# A minibinder for a Nitrospirota FeS cluster biogenesis domain-containing protein

Target sequence: MNTPDTTTPAPVVTLSESAVKEVKRLINVQGMTEGGLRLGVKGGGCSGLSYTINFDDKIGQYDAVYDIEGIKVIVDAKSAIYLQGTQLDFQKDLMGGQFKFVNPNANKTCGCGESFSA

Starting binder, 94 residues: GPALMRRKLALLMPYVRRAMAERGASSEAEEEAAIDDFLNVIFGDSPDDEDMFLALVEAMVEMARNDPEVSAEDFRLAKLVRRVLRRRKARRAQ

Computed backbone of the complex, before any changes:
């Protein structure tokens, strides 16, 4: 018989310092003080799976919610399976920058940075 | 590899157990119904997402079959999840 372990687990996903700064900037600029950053995975895209990044004020029945550097991060149950061990990064470029997931467990990512194969 | 798949299984099973507990499932039929409700919530009407998840669960079951670090109960639950996902896929094909 299993007894529940009440130890809070580490977040399945991390945010780089640059990602934290950019998320906080967007929250401040857009006035989204009541919501959180929803990170997910869906089917489709170049490599069969795509990352999703949204601001969302709703928390579903099977969502995990983390506090990462003062940011509420929301991950649904199936997305958590795919996102485990990944990091959300923000990489500035001449076009203003992009969020990208860095996944050390993936063999490669799509060149667009929004899809992957596992 | 197998270590990655074991970690994914370990992450999935608490959600499955929670879904069954919240429904008070005490029979295999009730467990399958709870899993079906869980899958409805997390996938909605996204059949492509669900088909890809089934492929992942198929790999989990095959890994778990011969992995001494996977408990018998987790192996049983993984097979139940696979069964429900397969049934849902068959229904979509009709």

The site on this FeS cluster biogenesis protein centres on a helical stretch, A77 to L83, flanked by a loop carrying Q61 and Y62 and a glycine-rich loop, G43 to G48. Binder helix 1 runs past target I81 and Y62, helix 2 covers target Y62, A77 and K78, and helix 3 faces target Y82 and the glycine-rich loop.

Every structure and binding outcome here is computed, not measured. Replacements always refer to the binder, and each mutant is built on the current lead, initially the starting binder.

## The Y62 patch and the periphery

The first mutant combines R7→L and A19→V in helix 1 with F38→K in helix 2. R7 grazes target Q84, A19 rests on target Y62, and F38 lies against target Y62 and A77. The model predicts greatly impaired binding, and the lead stays. No reliable pose emerges. Putting a charge on a hydrophobic contact at 38 is a plausible cause, though it is not isolated.

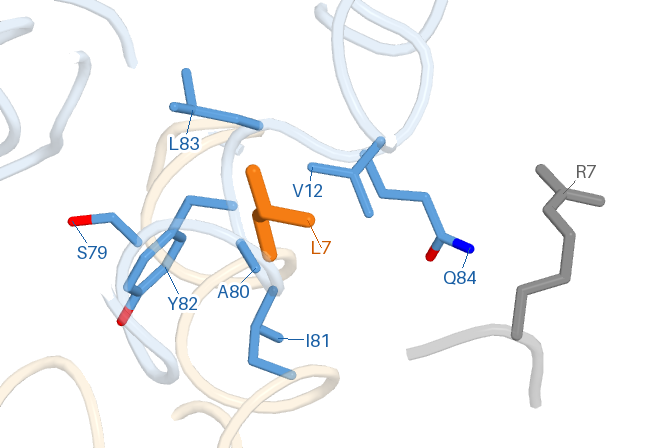
R7→L overlaid on the starting pose near target A80, I81 and Q84, with the old side chain gray, the new one orange and target residues blue. Each close-up shows one of several predicted models, with close polar atoms joined by dashes; the discussion ignores those that don't recur across predictions.

P2→E, N40→D and A72→P alter helices 1, 2 and 4 at positions with no lasting target contact. This mutant looks like neither a better nor a worse predicted binder than the current lead and is not kept. The new residues also make no steady contact, which probably explains the tolerance.

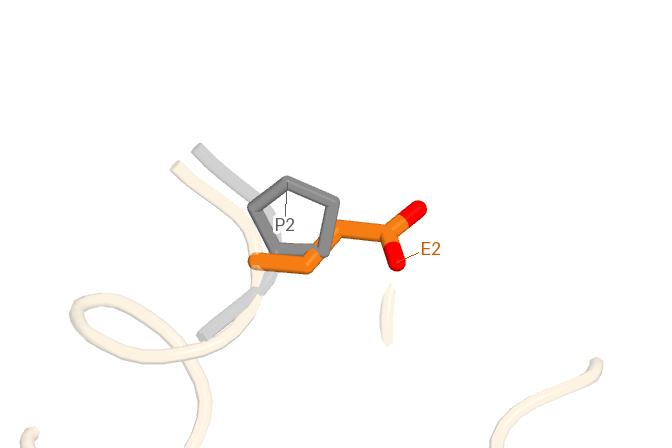
P2→E, with no target residue near enough to draw.

Next come K8→L and E22→L in helix 1 and V41→L in helix 2. K8 lies on target I81 and hydrogen-bonds to its backbone, E22 bonds to target Q61, and V41 touches target Y62. The replacements are expected to make the binder bind far worse and are dropped. The complex cannot be placed with confidence. Leucine's side chain can supply neither hydrogen bond, which may contribute.

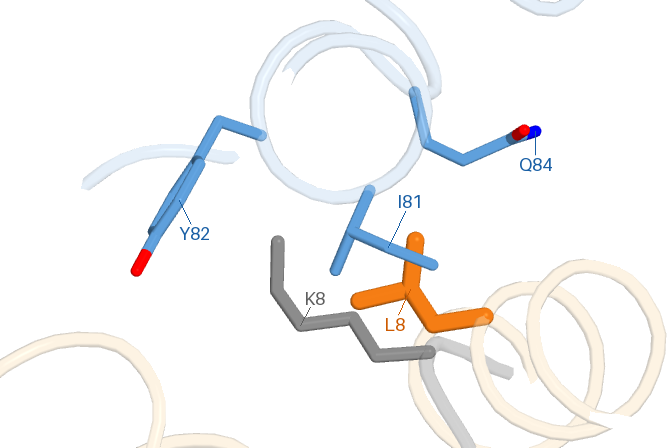
K8→L beside target I81, Y82 and Q84.

R18→K, I42→R and M52→L span helices 1 to 3. R18 bonds to the backbone of target Q61, I42 sits against target Y62 and K78, and M52 against target G48 and L49. Against the target, this makes for a much worse predicted binder, so the lead stands. There is no dependable pose to inspect, but an arginine at 42 could be repelled by target K78.

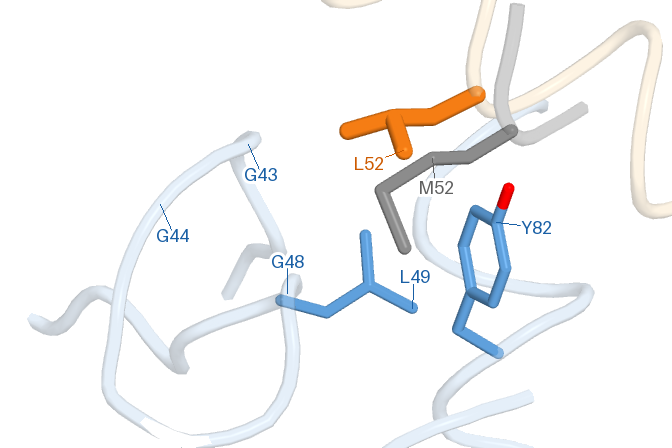
M52→L near target G48, L49 and Y82.

## Helix 3 and the neighbouring helices

P14→Q in helix 1 joins A55→E and A59→R in helix 3. None of the old residues touches the target steadily. The prediction is greatly improved binding, and all three replacements pass into the new lead.

R59 reaches the backbone of A118, the target's terminal residue, with a hydrogen bond, while Q14 and E55 make no steady contact. Binder K8 gains a bond to the backbone of target Y82, and binder L4 and R7 meet target Q84, as binder L11 leaves target V12 and Q84. Arginine's reach may help, but so may removing a proline from helix 1, and the credit cannot be divided.

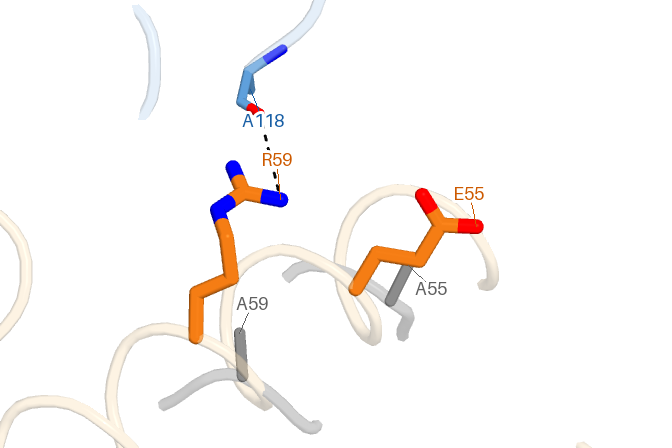
A59→R and A55→E, shown with target A118.

The next mutant carries L11→T, R18→Y and F38→Y. In helix 1, L11 covers target A80 and I81, and R18 touches target Y62 while bonding to target Q61. F38 rests on target Y62 and A77. It looks like a far worse binder than the current lead in the model and is set aside. T11 holds only target I81, Y18 keeps target Y62 but loses the bond, and Y38 keeps both partners. A smaller, more polar residue at 11 may cover the hydrophobic surface poorly.

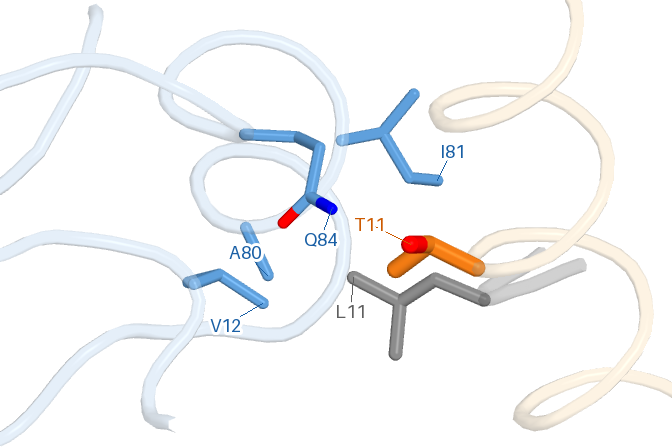
L11→T near target A80, I81 and Q84.

P2→E returns with F43→L in helix 2 and M52→G in helix 3. P2 has no steady partner, F43 lies along target K78, and M52 touches target G48 and L49. These replacements make the binder bind better in the prediction, and all are carried forward.

E2 stays clear of the target, L43 retains target K78, and the G52 backbone hydrogen-bonds to target Y82. Binder D48 now touches target G43 and bonds to target S47, and binder L12 regains target I81. Less bulk at 43 and 52 may let helix 3 settle against the glycine-rich loop, although neither change is tested alone.

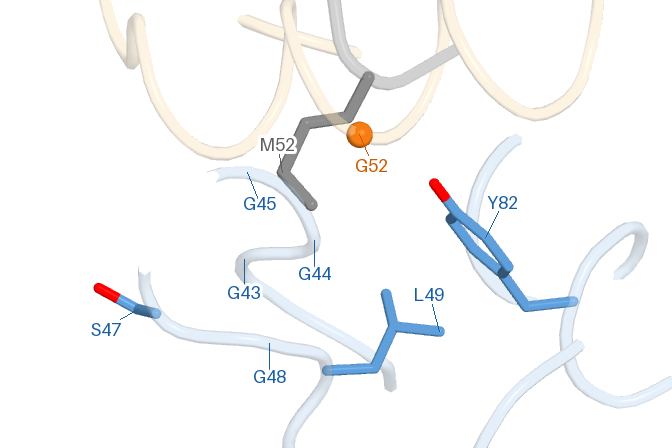
M52→G between target Y82 and the loop residues G43 to L49.

R18→H, I42→F and G52→T replace the binder's contacts with target Q61 and Y62, with Y62 and K78, and with Y82, respectively. The result is a much worse predicted binder, which is not kept. H18 only brushes target Y62, F42 trades target Y62 for A77 and I81, and T52 touches target L49 without the Y82 bond. Binder F38 also loses target A77, and binder D48 loses target G43. Extra bulk at 42 and 52 plausibly disturbs their neighbours.

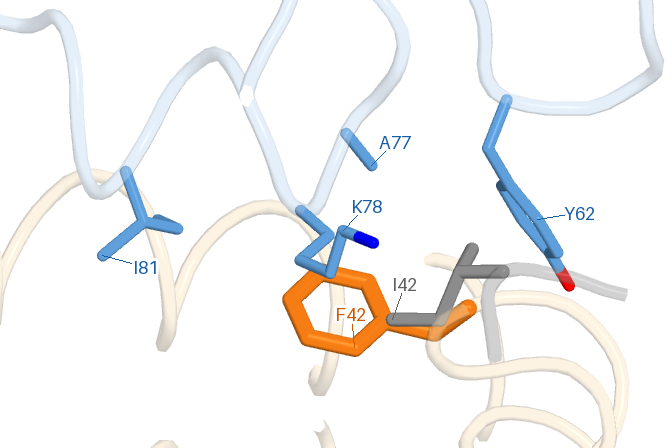
I42→F among target Y62, A77, K78 and I81.

## The surface from A77 to Q84

L12→I and Y15→F in helix 1 accompany L56→P in helix 3. L12 touches target I81, Y15 target Y62 and A77, and L56 target Y82. Modelled binding is severely impaired, leaving the lead unchanged. I12 keeps its partner, F15 extends to target D63 and A64, and P56 moves from target Y82 to I81. Binder K8 loses its bonds to target Y82 and Q84, and binder L11 loses target I81. Proline may distort helix 3, and the broader contact at 15 does not rescue the mutant.

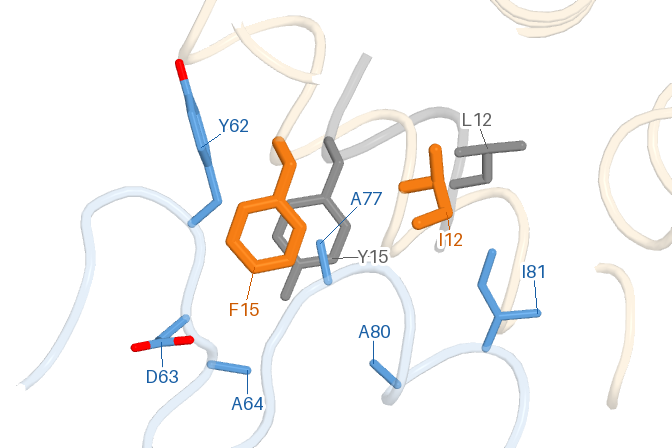
Y15→F and L12→I near target Y62, A64, A77 and I81.

L4→Y and K8→T in helix 1 are combined with I42→Y. L4 skims target Q84 and G85, K8 bonds to target I81, Y82 and Q84, and I42 touches target Y62 and K78. This mutant looks like a far weaker binder in the prediction and is discarded. No pose is trustworthy. Threonine may be too short to reach the target backbone, and tyrosine too large for position 42.

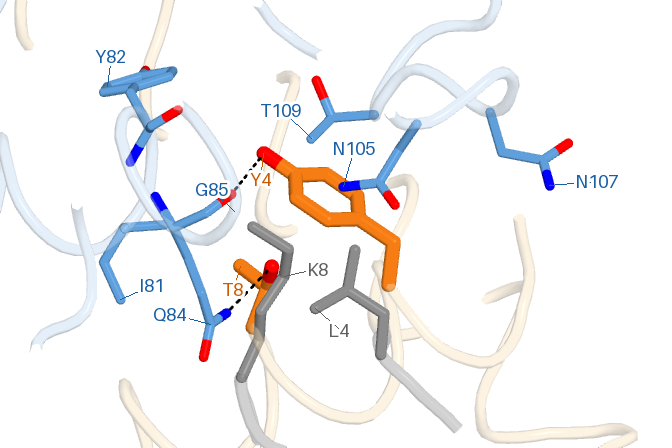
L4→Y and K8→T near target I81, Y82, Q84 and N105.

G1→S, F38→Y and D51→L follow. G1, at the binder's tip, grazes target N105, F38 lies on target Y62 and A77, and D51 in helix 3 grazes target G45. They are expected to make the binder bind worse and are not adopted. S1 has no steady contact, L51 rests on target G45, and Y38 loses target A77. The hydroxyl may suit this nonpolar spot poorly, but Y38 keeps that contact in the earlier mutant, so the explanation is tentative.

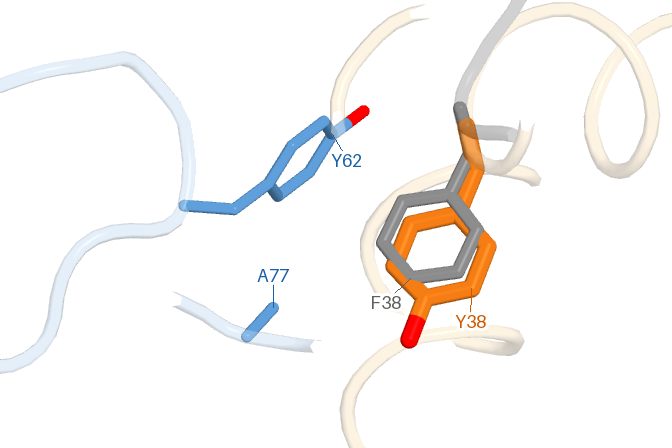
F38→Y beside target Y62 and A77.

K8→L and L11→T are now paired with D49→S in helix 3. K8 bonds to the backbone of target I81 and Y82, and L11 covers target A80 and I81. D49 bonds to the backbone of target G43 and forms a salt bridge with target K78. Together they make for a far worse computed binder, and the lead holds. L8 touches target I81 and Q84 without hydrogen bonds, T11 swaps target A80 for a bond to Q84, and S49 barely reaches its former partners. Losing polar anchors on both helices is a likely cause.

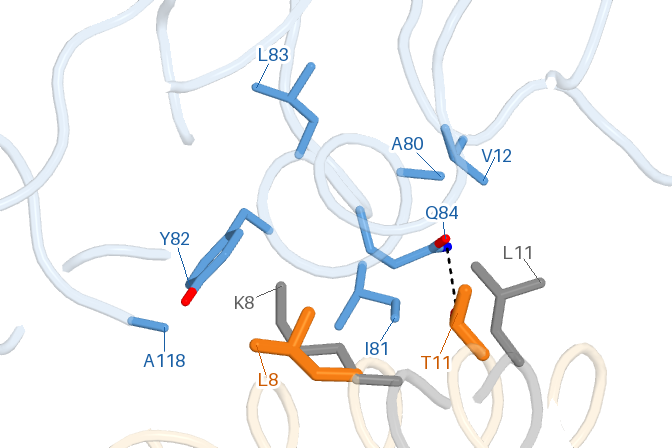
K8→L and L11→T near target A80, I81, Y82 and Q84.

## Helices 1 and 2 and the flanking loops

G1→S comes with K8→Q and R18→L. G1 brushes target N105, K8 bonds to target I81, Y82 and Q84, and R18 contacts target Q61 and Y62. Predicted binding is essentially unaltered, and the lead is retained. S1 has no steady partner, Q8 preserves both packing and backbone bonding at target I81, and L18 still lies on target Y62. This suggests that position 8 needs a long hydrogen-bond donor more than a charge, and that position 18 can do without its bond to target Q61.

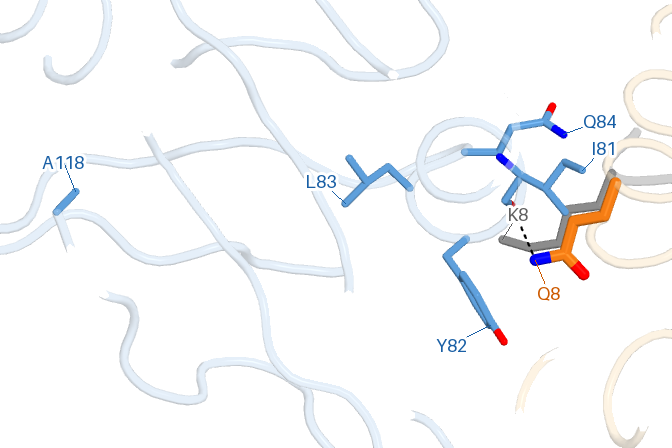
K8→Q beside target I81, Y82 and Q84.

Another mutant combines R18→G, F38→S and D48→N. R18 and F38 both lie on target Y62, and D48 in helix 3 hydrogen-bonds to target G45, C46 and S47. It looks like a much poorer predicted binder than the current lead and is dropped. G18 loses steady contact, S38 keeps only target Y62, and N48 merely skims the loop. A carboxylate probably suits the loop's backbone NH groups better than an amide does, though the reduced cover over target Y62 could matter as much.

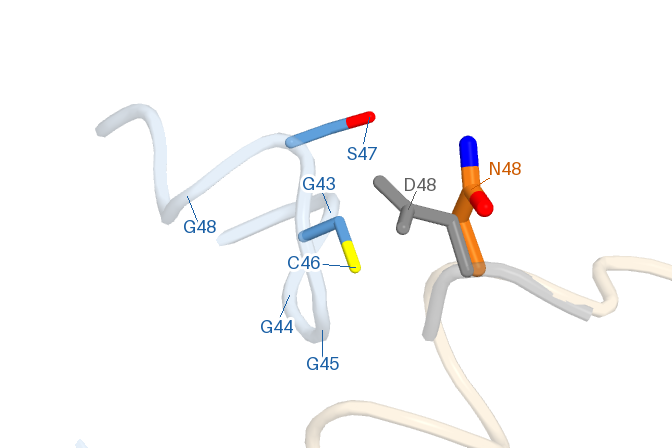
D48→N at the target loop from G43 to G48.

R7→K and V41→T join the reversion L43→F. R7 grazes target Q84 and G85, V41 touches target Y62, and L43 touches target K78. In the model these make the binder bind worse, so none is kept. K7 still brushes target Q84, and T41 and F43 keep their partners. However, binder I42 loses target K78, and binder D48 loses target G43 and S47. Those D48 contacts arrive with L43 and leave with it, hinting that the smaller residue helps seat helix 3.

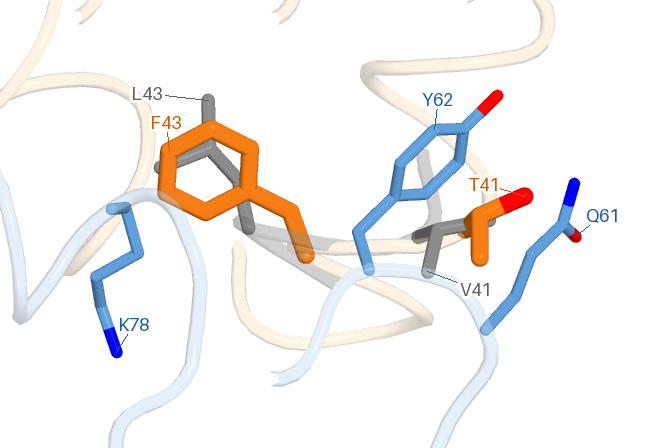
V41→T and L43→F near target Q61, Y62 and K78.

L11→F, L12→I and F38→N alter the residues lying on target A80 and I81, on I81, and on Y62 and A77, respectively. Against the target, they make for a far worse predicted binder and are not adopted. No convincing pose is found. Crowding at 11 or lost hydrophobic packing at 38 could be responsible.

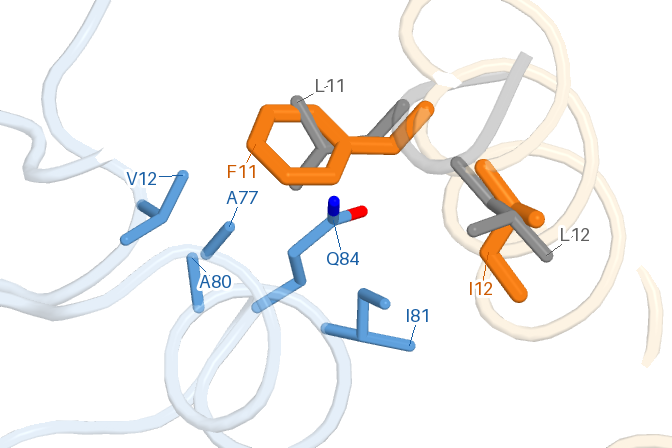
L11→F and L12→I near target V12, A80, I81 and Q84.

## What the target wants

The best design carries P2→E, P14→Q, F43→L, M52→G, A55→E and A59→R. It is predicted to bind far better than the starting binder, with a confidently modelled interface.

Final sequence: GEALMRRKLALLMQYVRRAMAERGASSEAEEEAAIDDFLNVILGDSPDDEDGFLELVERMVEMARNDPEVSAEDFRLAKLVRRVLRRRKARRAQ

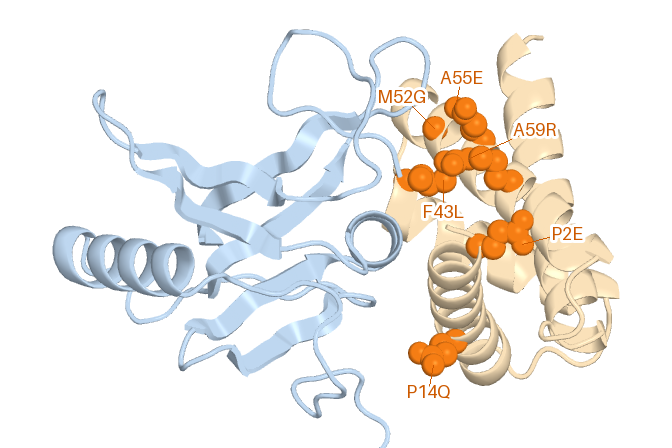
The final complex, with the target pale blue, the binder pale orange and side chains that differ from the start as orange spheres.

Since replacements come in groups, each preference is an inference. The predictions favor hydrophobic cover over the target's centre: binder L11 and L12 on target I81, binder Y15, F38, V41 and I42 around target Y62, and binder F53 and L56 on target Y82. Leucine at 43 and glycine at 52 appear to leave room for a close fit.

Around that core, they favor a long donor, lysine or glutamine, at binder position 8 for the target I81 backbone. They also favor aspartates at 48 and 49 for the target's glycine-rich loop and K78, and arginine at 59 for target A118. Position 18 accepts arginine or leucine against target Y62, whereas lysine, histidine, tyrosine and glycine appear only in mutants predicted to bind far worse.

The predictions argue against polar replacements at binder position 38, aromatic or positive residues at 42, threonine or phenylalanine at 11, leucine or threonine at 8, added bulk at 52, and proline at 14 or 56.